# A minibinder for an aminomethyltransferase folate-binding domain

The target is an aminomethyltransferase folate-binding domain-containing protein from a Geodermatophilaceae bacterium: MPSLVDSSSLAKVLVRASPDLGDSMGVHFGLSTRDPSGALVVGYGYGEWLVLASPDSAGDVVHRFEGRPYDGLRSVIDVTHGYAVLRLTGTDAAELLSRLCPIDLSDEVTPTGAVFRSVVGGLSVGVIRDDEAGEPSYLLVVDRSYGQSLSDMLGDAGGEFALAYVRPPLPGM

The starting design is a 77-residue minibinder: PPTRKVEATFLAPDNPEPQTVVVEGELDEETGYIDVEFNVDGDPDRPVRIIFNPEKGKISPPQTENANVDPESVRLV

Structure prediction before any mutation:
């Protein structure tokens, strides 16, 4: 039984720099990995990284990334409140998501750690495969204003899979 | 290796008009997948590569800054 969790409380920090910062981080466009603090560092585009971390830790993340040795210009911005994040987990998660997404979600093409941006149900969504305990798991990043629409579309498509919902977090909590 | 003609539509960052290409992709007979590769404006420094599954109408993520490929435009011709 797949599950859908509203993870919008995650701290979200957007880093822009030259692509060679990715060499020092070991993270390039299309890949994601955990750093030593446990934050998920996501290669979100050329010269663009999204860092997802524990709720209320955005300031720590900004401080850490502004303090990294780097000889070029860089932008490190807390974007926590600009985006909603949903986590879809389960052995059937790829099949459910494939009903709404034109990207091939097979393990061969999109293994854990894979990152891409695509339409999902007509919405522009950042998709990050980040498996949990050996189960397929996807973080779905979308403009904050579309979070409920994405949740509703996943709920509608998930009916045949007996999708388990997690209640949305209360604003300000 | 056998090939198939594949049509795809994309946007390049420096051109607001969609562009359409028809290219020969290499067919992997074991999987049925087609490996499609082309260069934006014929520029070898601007490659785009996608893996196309014609049976399901799905593509690999085109993880490149050179083009935003419309995944639903990709088809056999």
């Amino acid at each position: 039984m797949p599950s859908l969790v509203d993870s919008s409380s995650l701290a979200k920090v957007l880093v822009r720099a030259s692509p060679d910062l990715g060499d020092s981080m070991g993270v390039h466009f299309g890949l994601s990995t955990r750093d030593p603090s446990g934050a998920l560092v996501v290669g979100y585009g050329y010269g663009e990284w999204l860092v997802l971390a524990s709720p209320d830790s955005a300031g720590d993340v900004v401080h850490r990334f502004e303090g990294r040795p780097y000889d070029g210009l860089r932008s490190v911005i807390d974007v926590t409140h600009g985006y909603a994040v949903l986590r879809l987990t389960g052995t059937d998660a790829a099949e459910l998501l494939s009903r709404l997404c034109p990207i091939d979600l097979s393990d061969e093409v999109t293994p854990t750690g894979a990152v891409f941006r695509s339409v999902v149900g007509g919405l522009s969504v950042g998709v990050i495969r980040d498996d949990e305990a050996g189960e397929p798991s996807y973080l779905l990043v979308v403009d904050r204003s579309y979070g409920q629409s994405l949740s509703d579309m996943l709920g509608d498509a998930g009916g045949e899979f007996a999708l388990a919902y997690v209640r949305p977090p209360l604003p300000g909590m | 290796p056998p090939t198939r003609k594949v049509e795809a539509t994309f946007l390049a960052p420096d051109n607001p008009e969609p562009q359409t290409v028809v290219v020969e992709g290499e067919l992997d007979e074991e999987t049925g997948y087609i490996d499609v590769e082309f260069n934006v404006d014929g520029d070898p420094d601007r490659p785009v590569r996608i893996i196309f599954n014609p049976e399901k109408g799905k593509i690999s993520p085109p993880q490149t800054e050179n083009a935003n490929v419309d995944p639903e435009s990709v088809r056999l011709v």

The site includes the target's helical Ser98, the loop from Cys101 to Thr110, strand residues around Phe116, and loop residues Phe29 and Tyr46. All structures and binding effects here are model predictions, not experimental findings.

Each variant is compared with the baseline, the best design so far. A mutation is carried forward only when its variant becomes the baseline.

## Binder strand 5 and the loop that follows

Problem: The binder's loop residue Pro61 rests against the target's Ile103, Thr110 and Phe116. Is the P61Y variant worse at binding than the baseline?

Solution: Yes, it is predicted to be far worse. No reliable binding arrangement emerges, perhaps because tyrosine's ring is too large for the space proline occupies.

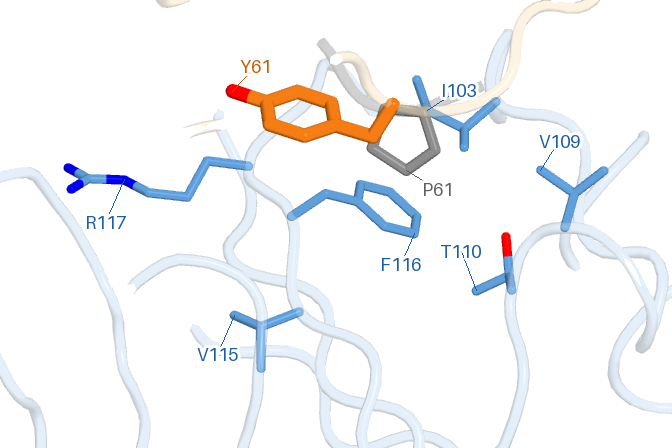
P61Y near Ile103, Thr110 and Phe116, with the old side chain gray, the new one orange and target residues blue. Only one of the repeated predictions is pictured each time, with dashes for its possible hydrogen bonds; a bond that most other predictions lack is treated as absent in the text.

Problem: P61A puts a methyl group at the same position. Does it improve binding, or is it a liability?

Solution: Neither; it is predicted to be about neutral. Alanine loses the target's Thr110 but keeps Ile103 and Phe116, suggesting that a small nonpolar group is enough.

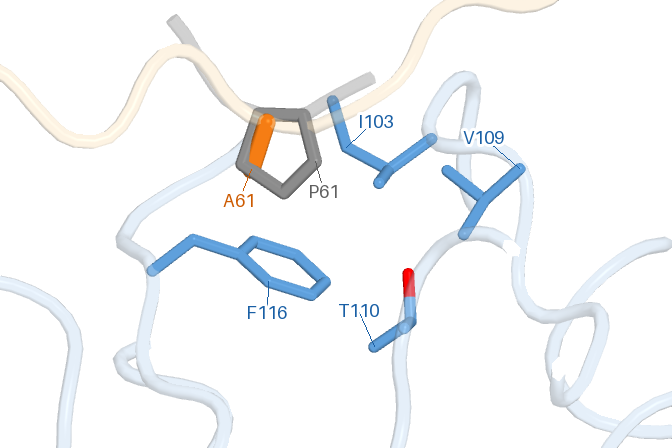
P61A beside the target's Ile103, Thr110 and Phe116.

Problem: The binder's loop residue Thr64 just grazes the target's Phe29. What would you expect T64I to do to binding strength?

Solution: Probably weaken it, though this prediction is uncertain. Isoleucine makes fuller contact with Phe29, so the contacts do not explain the result.

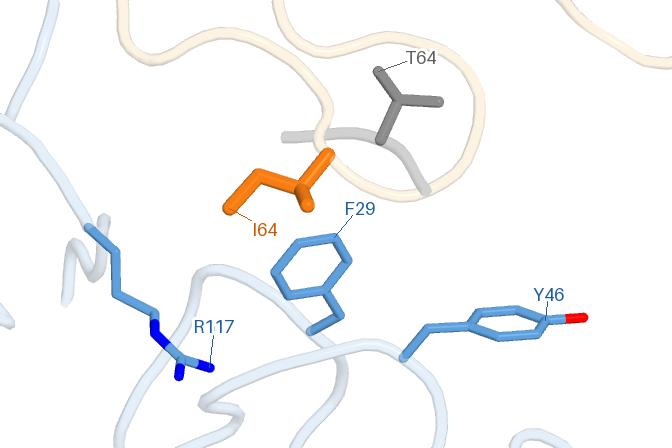
T64I with the target's Phe29, Tyr46 and Arg117.

Problem: Lys58, on binder strand 5, hydrogen-bonds to the backbone of the target's Ser98 and Cys101 and lies along Pro102, Ile103 and Asp104. Is the K58I variant worse than the baseline?

Solution: Yes, predicted binding is far worse, and the binder cannot be placed with confidence. Isoleucine has no amino group to donate those hydrogen bonds, a likely cause.

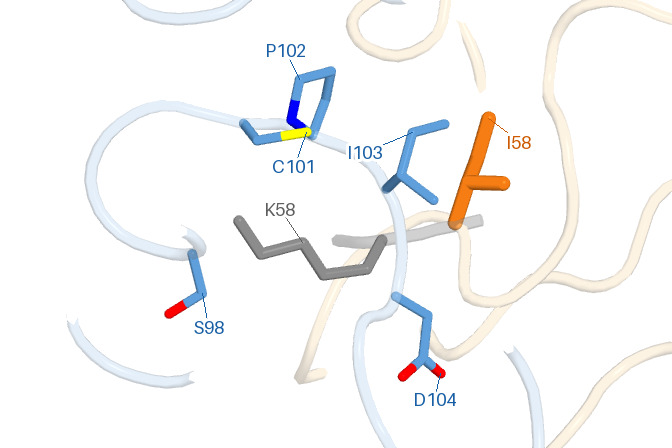
K58I laid onto the baseline's pose, near the target's Ser98 and Cys101 to Asp104.

Problem: P61I puts a branched hydrocarbon where the binder's proline meets the target's Ile103, Thr110 and Phe116. Is it an improvement or a liability?

Solution: It is a severe liability in the prediction, leaving no dependable model of the complex. Isoleucine is nonpolar like proline and alanine, so its bulk is the likelier problem.

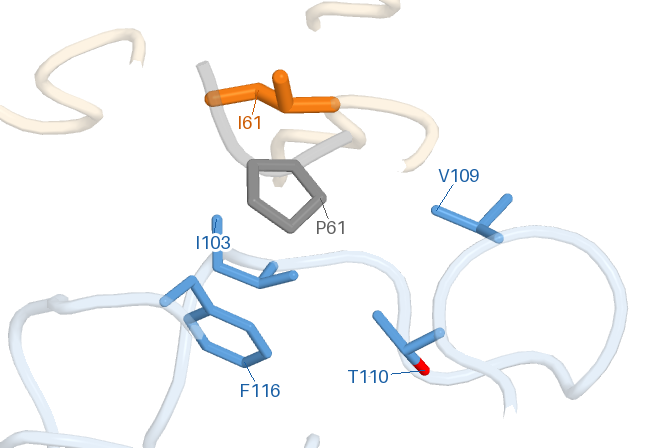
P61I among the target's Ile103, Val109, Thr110 and Phe116.

Problem: K58M replaces the binder lysine that bonds to the target's Ser98 and Cys101 with a similarly long, unbranched side chain. What should happen to binding?

Solution: It is predicted to weaken greatly, again without a trustworthy pose. Methionine mimics lysine's shape but lacks its charged tip, which suggests that the tip is essential.

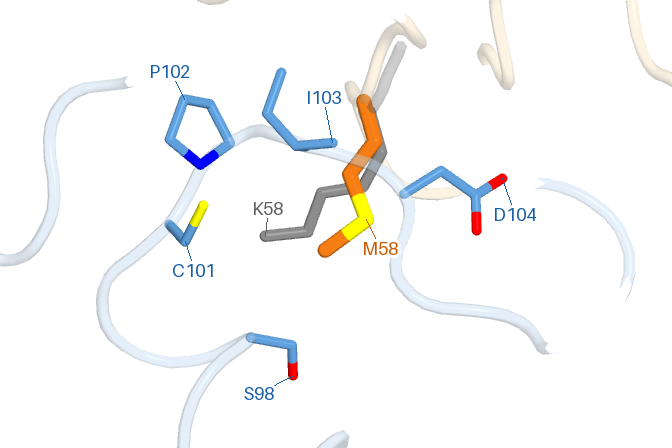
K58M laid onto the baseline's pose, beside the target's Ser98, Cys101 and Pro102.

## The binder's loops

Problem: The binder's Glu65 leans against the target's Tyr46. Is the shorter E65D variant worse than the baseline?

Solution: No, it is predicted to be roughly equivalent. Aspartate keeps both the charge and the Tyr46 contact, so length seems to matter little.

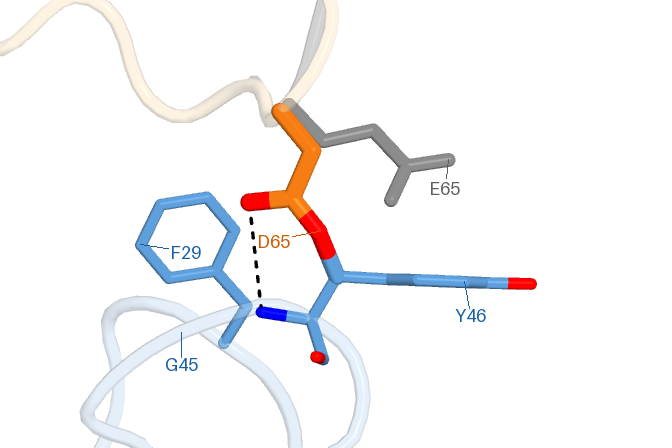
E65D near the target's Phe29, Gly45 and Tyr46.

Problem: The binder's Ala12 has no lasting contact with the target. Does A12T help binding or hurt it?

Solution: Neither; predicted binding is about the same. Threonine also stays clear of the target, which probably explains the tolerance.

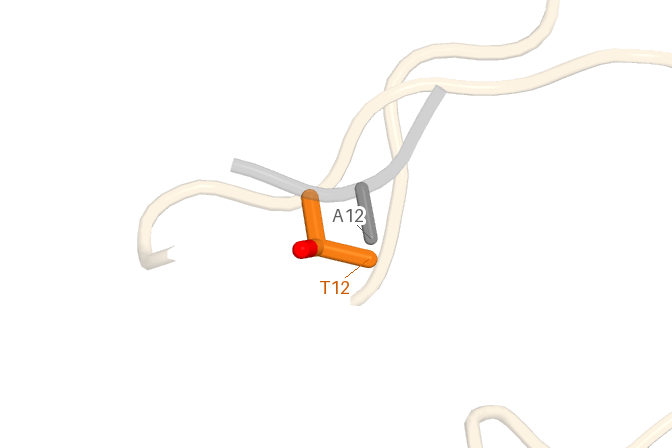
A12T, with no target residue close enough to draw.

Problem: P61S puts a small polar residue where the binder's proline touches the target's Ile103, Thr110 and Phe116. What effect do you expect?

Solution: Predicted binding weakens. Serine only brushes the target's Ile103, Val115 and Phe116. Since alanine is tolerated, the hydroxyl probably suits this largely nonpolar patch poorly.

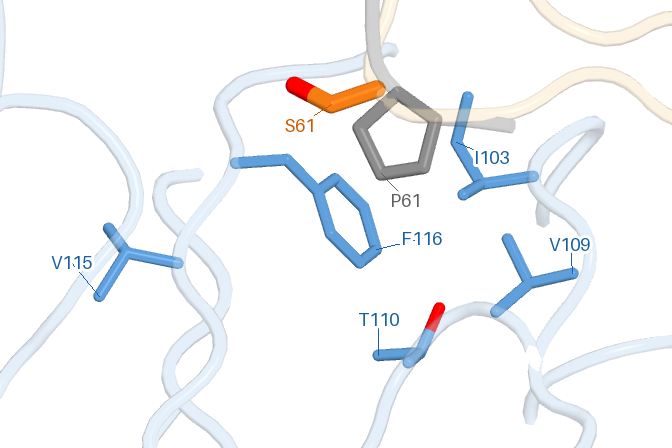
P61S beside the target's Ile103, Val115 and Phe116.

Problem: The binder's Gln63 touches the target's Phe29 and Gly30 and hydrogen-bonds to the Val115 backbone. Is the Q63A variant worse than the baseline?

Solution: Yes, it is predicted to be worse. Alanine keeps only Phe29. Elsewhere, binder Lys58 loses target Ile103 and binder Pro71 loses target Pro102. The binder's Pro13 and Thr64 gain the target's Tyr46, and its Pro61 gains Val109, but these apparently cannot offset the lost hydrogen bond and packing.

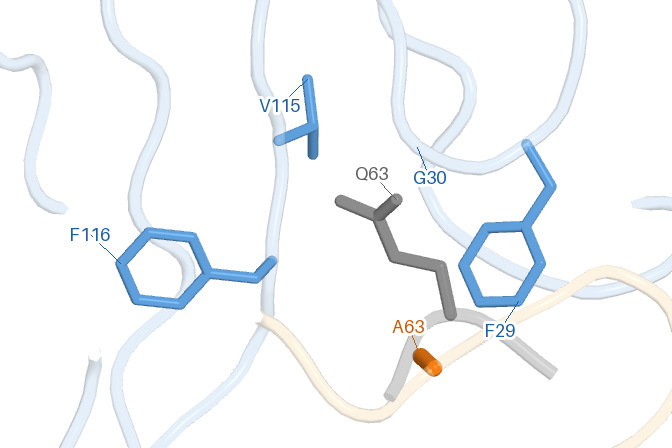
Q63A with the target's Phe29, Gly30, Val115 and Phe116.

Problem: The binder's loop residue Ala67 makes no steady contact with the target. Does A67G improve binding, or is it a liability?

Solution: It improves predicted binding, and this variant becomes the baseline. Glycine makes no steady contact either, but binder Gln63 gains target Arg117 while binder Pro71 loses target Ile103. Glycine's backbone freedom may let the loop settle better, though the contacts give no clear explanation.

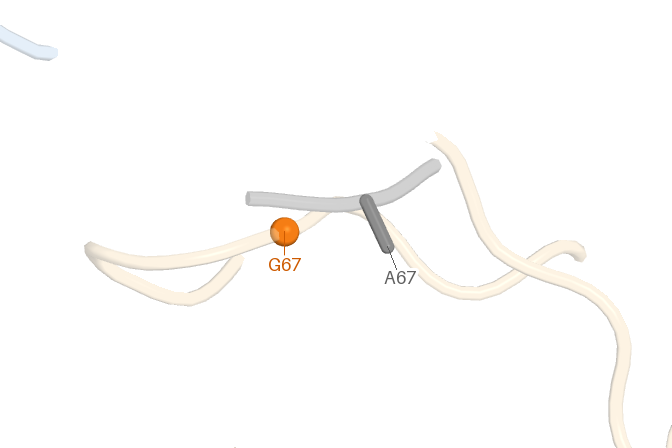
A67G, with no target residue near enough to show.

## Binder strands 5 and 6 and the loop between them

Problem: Ile59, on binder strand 5, forms backbone-to-backbone hydrogen bonds with the target's Pro102 and Asp104. What would you expect from adding I59V to the baseline?

Solution: Predicted binding strengthens, and the baseline now carries A67G and I59V. The backbone bonds persist, binder Pro71 regains target Ile103, and binder Glu72 reaches target Pro102. Valine keeps the branching that favors strands, and its smaller size may let strand 6 sit closer.

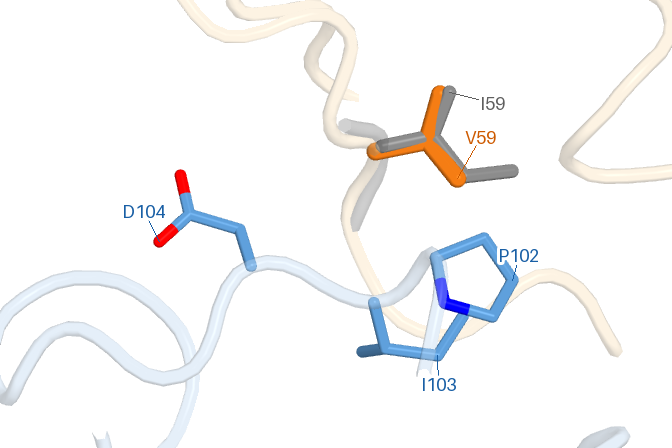
I59V beside the target's Pro102, Ile103 and Asp104.

Problem: The binder's Pro61 still meets the target's Ile103, Thr110 and Phe116. Is a P61Y variant of this baseline worse at binding?

Solution: Yes, it is predicted to be far worse here too. Tyrosine touches only the target's Val109, consistent with a ring too big for proline's niche.

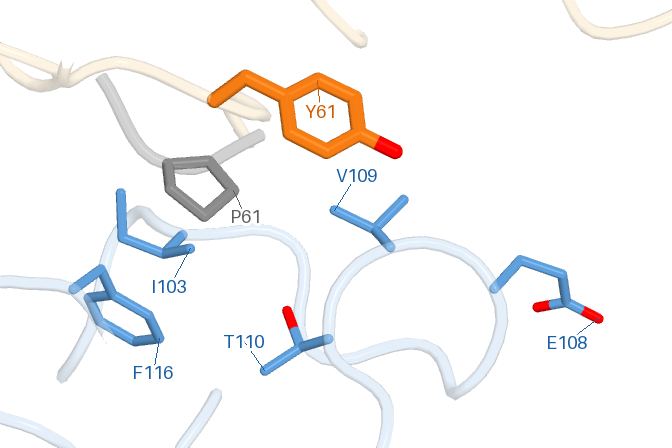
P61Y with the target's Ile103, Val109, Thr110 and Phe116.

Problem: Asp70, on binder strand 6, has no persistent contact with the target. Is D70F an improvement or a liability?

Solution: It improves predicted binding greatly and joins the baseline. Phenylalanine lies against the target's Arg117, Ser118, Ser124 and Val125, probably burying strand surface that the short, charged aspartate leaves unused.

Other contacts shift too. Binder Leu11 gains target Val119, binder Val59 gains packing against target Pro102, and binder Lys56 forms a salt bridge with target Asp104. Binder Pro62 loses target Ile103, and binder Gln63 loses target Phe29 and a hydrogen bond to the Arg117 backbone.

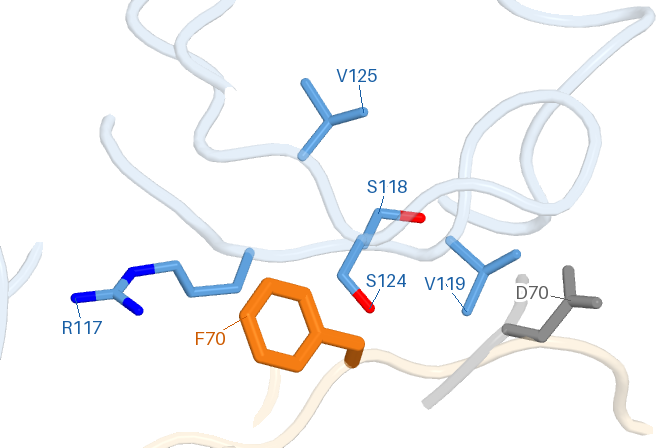
D70F, with the old binder laid onto the new pose, near the target's Arg117, Ser118, Ser124 and Val125.

Problem: P61M places a long, flexible side chain where the binder's proline contacts the target's Ile103, Thr110 and Phe116. What would this do to binding?

Solution: It is predicted to weaken it. Methionine only skims the target's Phe29 and Arg117, while binder Asn68 loses its contact with target Arg117 and its hydrogen bond to the Tyr44 backbone. Excess size again seems responsible.

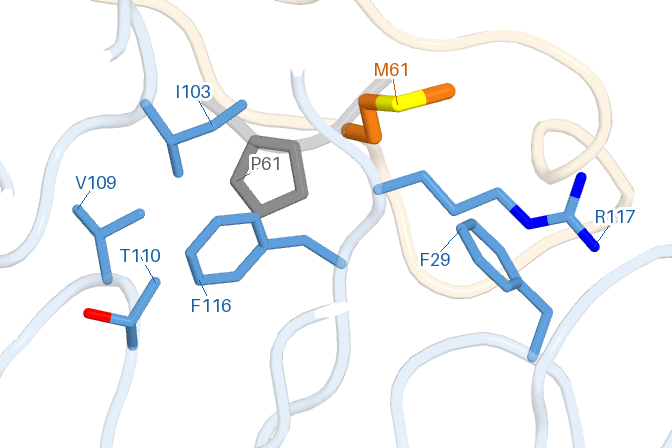
P61M with the target's Phe29, Ile103, Phe116 and Arg117.

## What the target wants from a binder

The best design carries I59V, A67G and D70F: PPTRKVEATFLAPDNPEPQTVVVEGELDEETGYIDVEFNVDGDPDRPVRIIFNPEKGKVSPPQTENGNVFPESVRLV

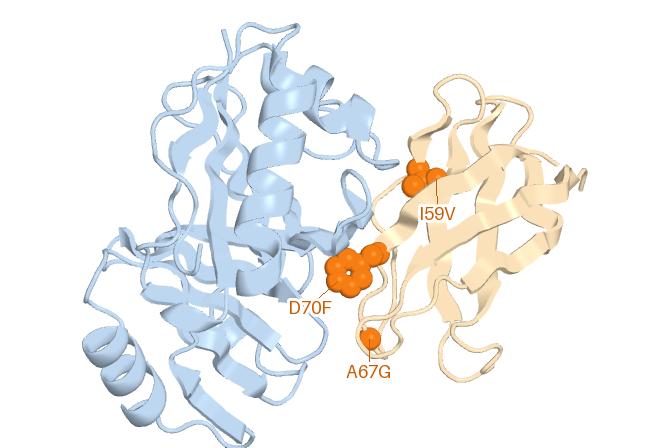
The final complex, with the target pale blue, the binder pale orange and side chains that differ from the start as orange spheres.

This design has a confidently modelled interface and is predicted to bind far better than the start.

Along the target's Ser98 to Asp104, the predictions favor lysine at binder position 58 to donate hydrogen bonds, valine at 59 with its backbone paired to the target, and a supporting salt bridge from Lys56. Against the target's Ile103 and Phe116, they favor a compact nonpolar residue at binder position 61: proline or, in the starting design, alanine.

On the target's strands, they favor phenylalanine at binder position 70, with binder Pro71 hydrogen-bonding to target Ser118 and Val119. In the preceding binder loop they favor glycine at 67 and accept either acidic residue at 65.

They disfavor nonpolar replacements for the binder's Lys58, bulky or polar residues at 61 and, less certainly, isoleucine at 64. Shortening binder Gln63 to alanine is also disfavored in the starting design, although that glutamine is no longer among the final design's main contacts.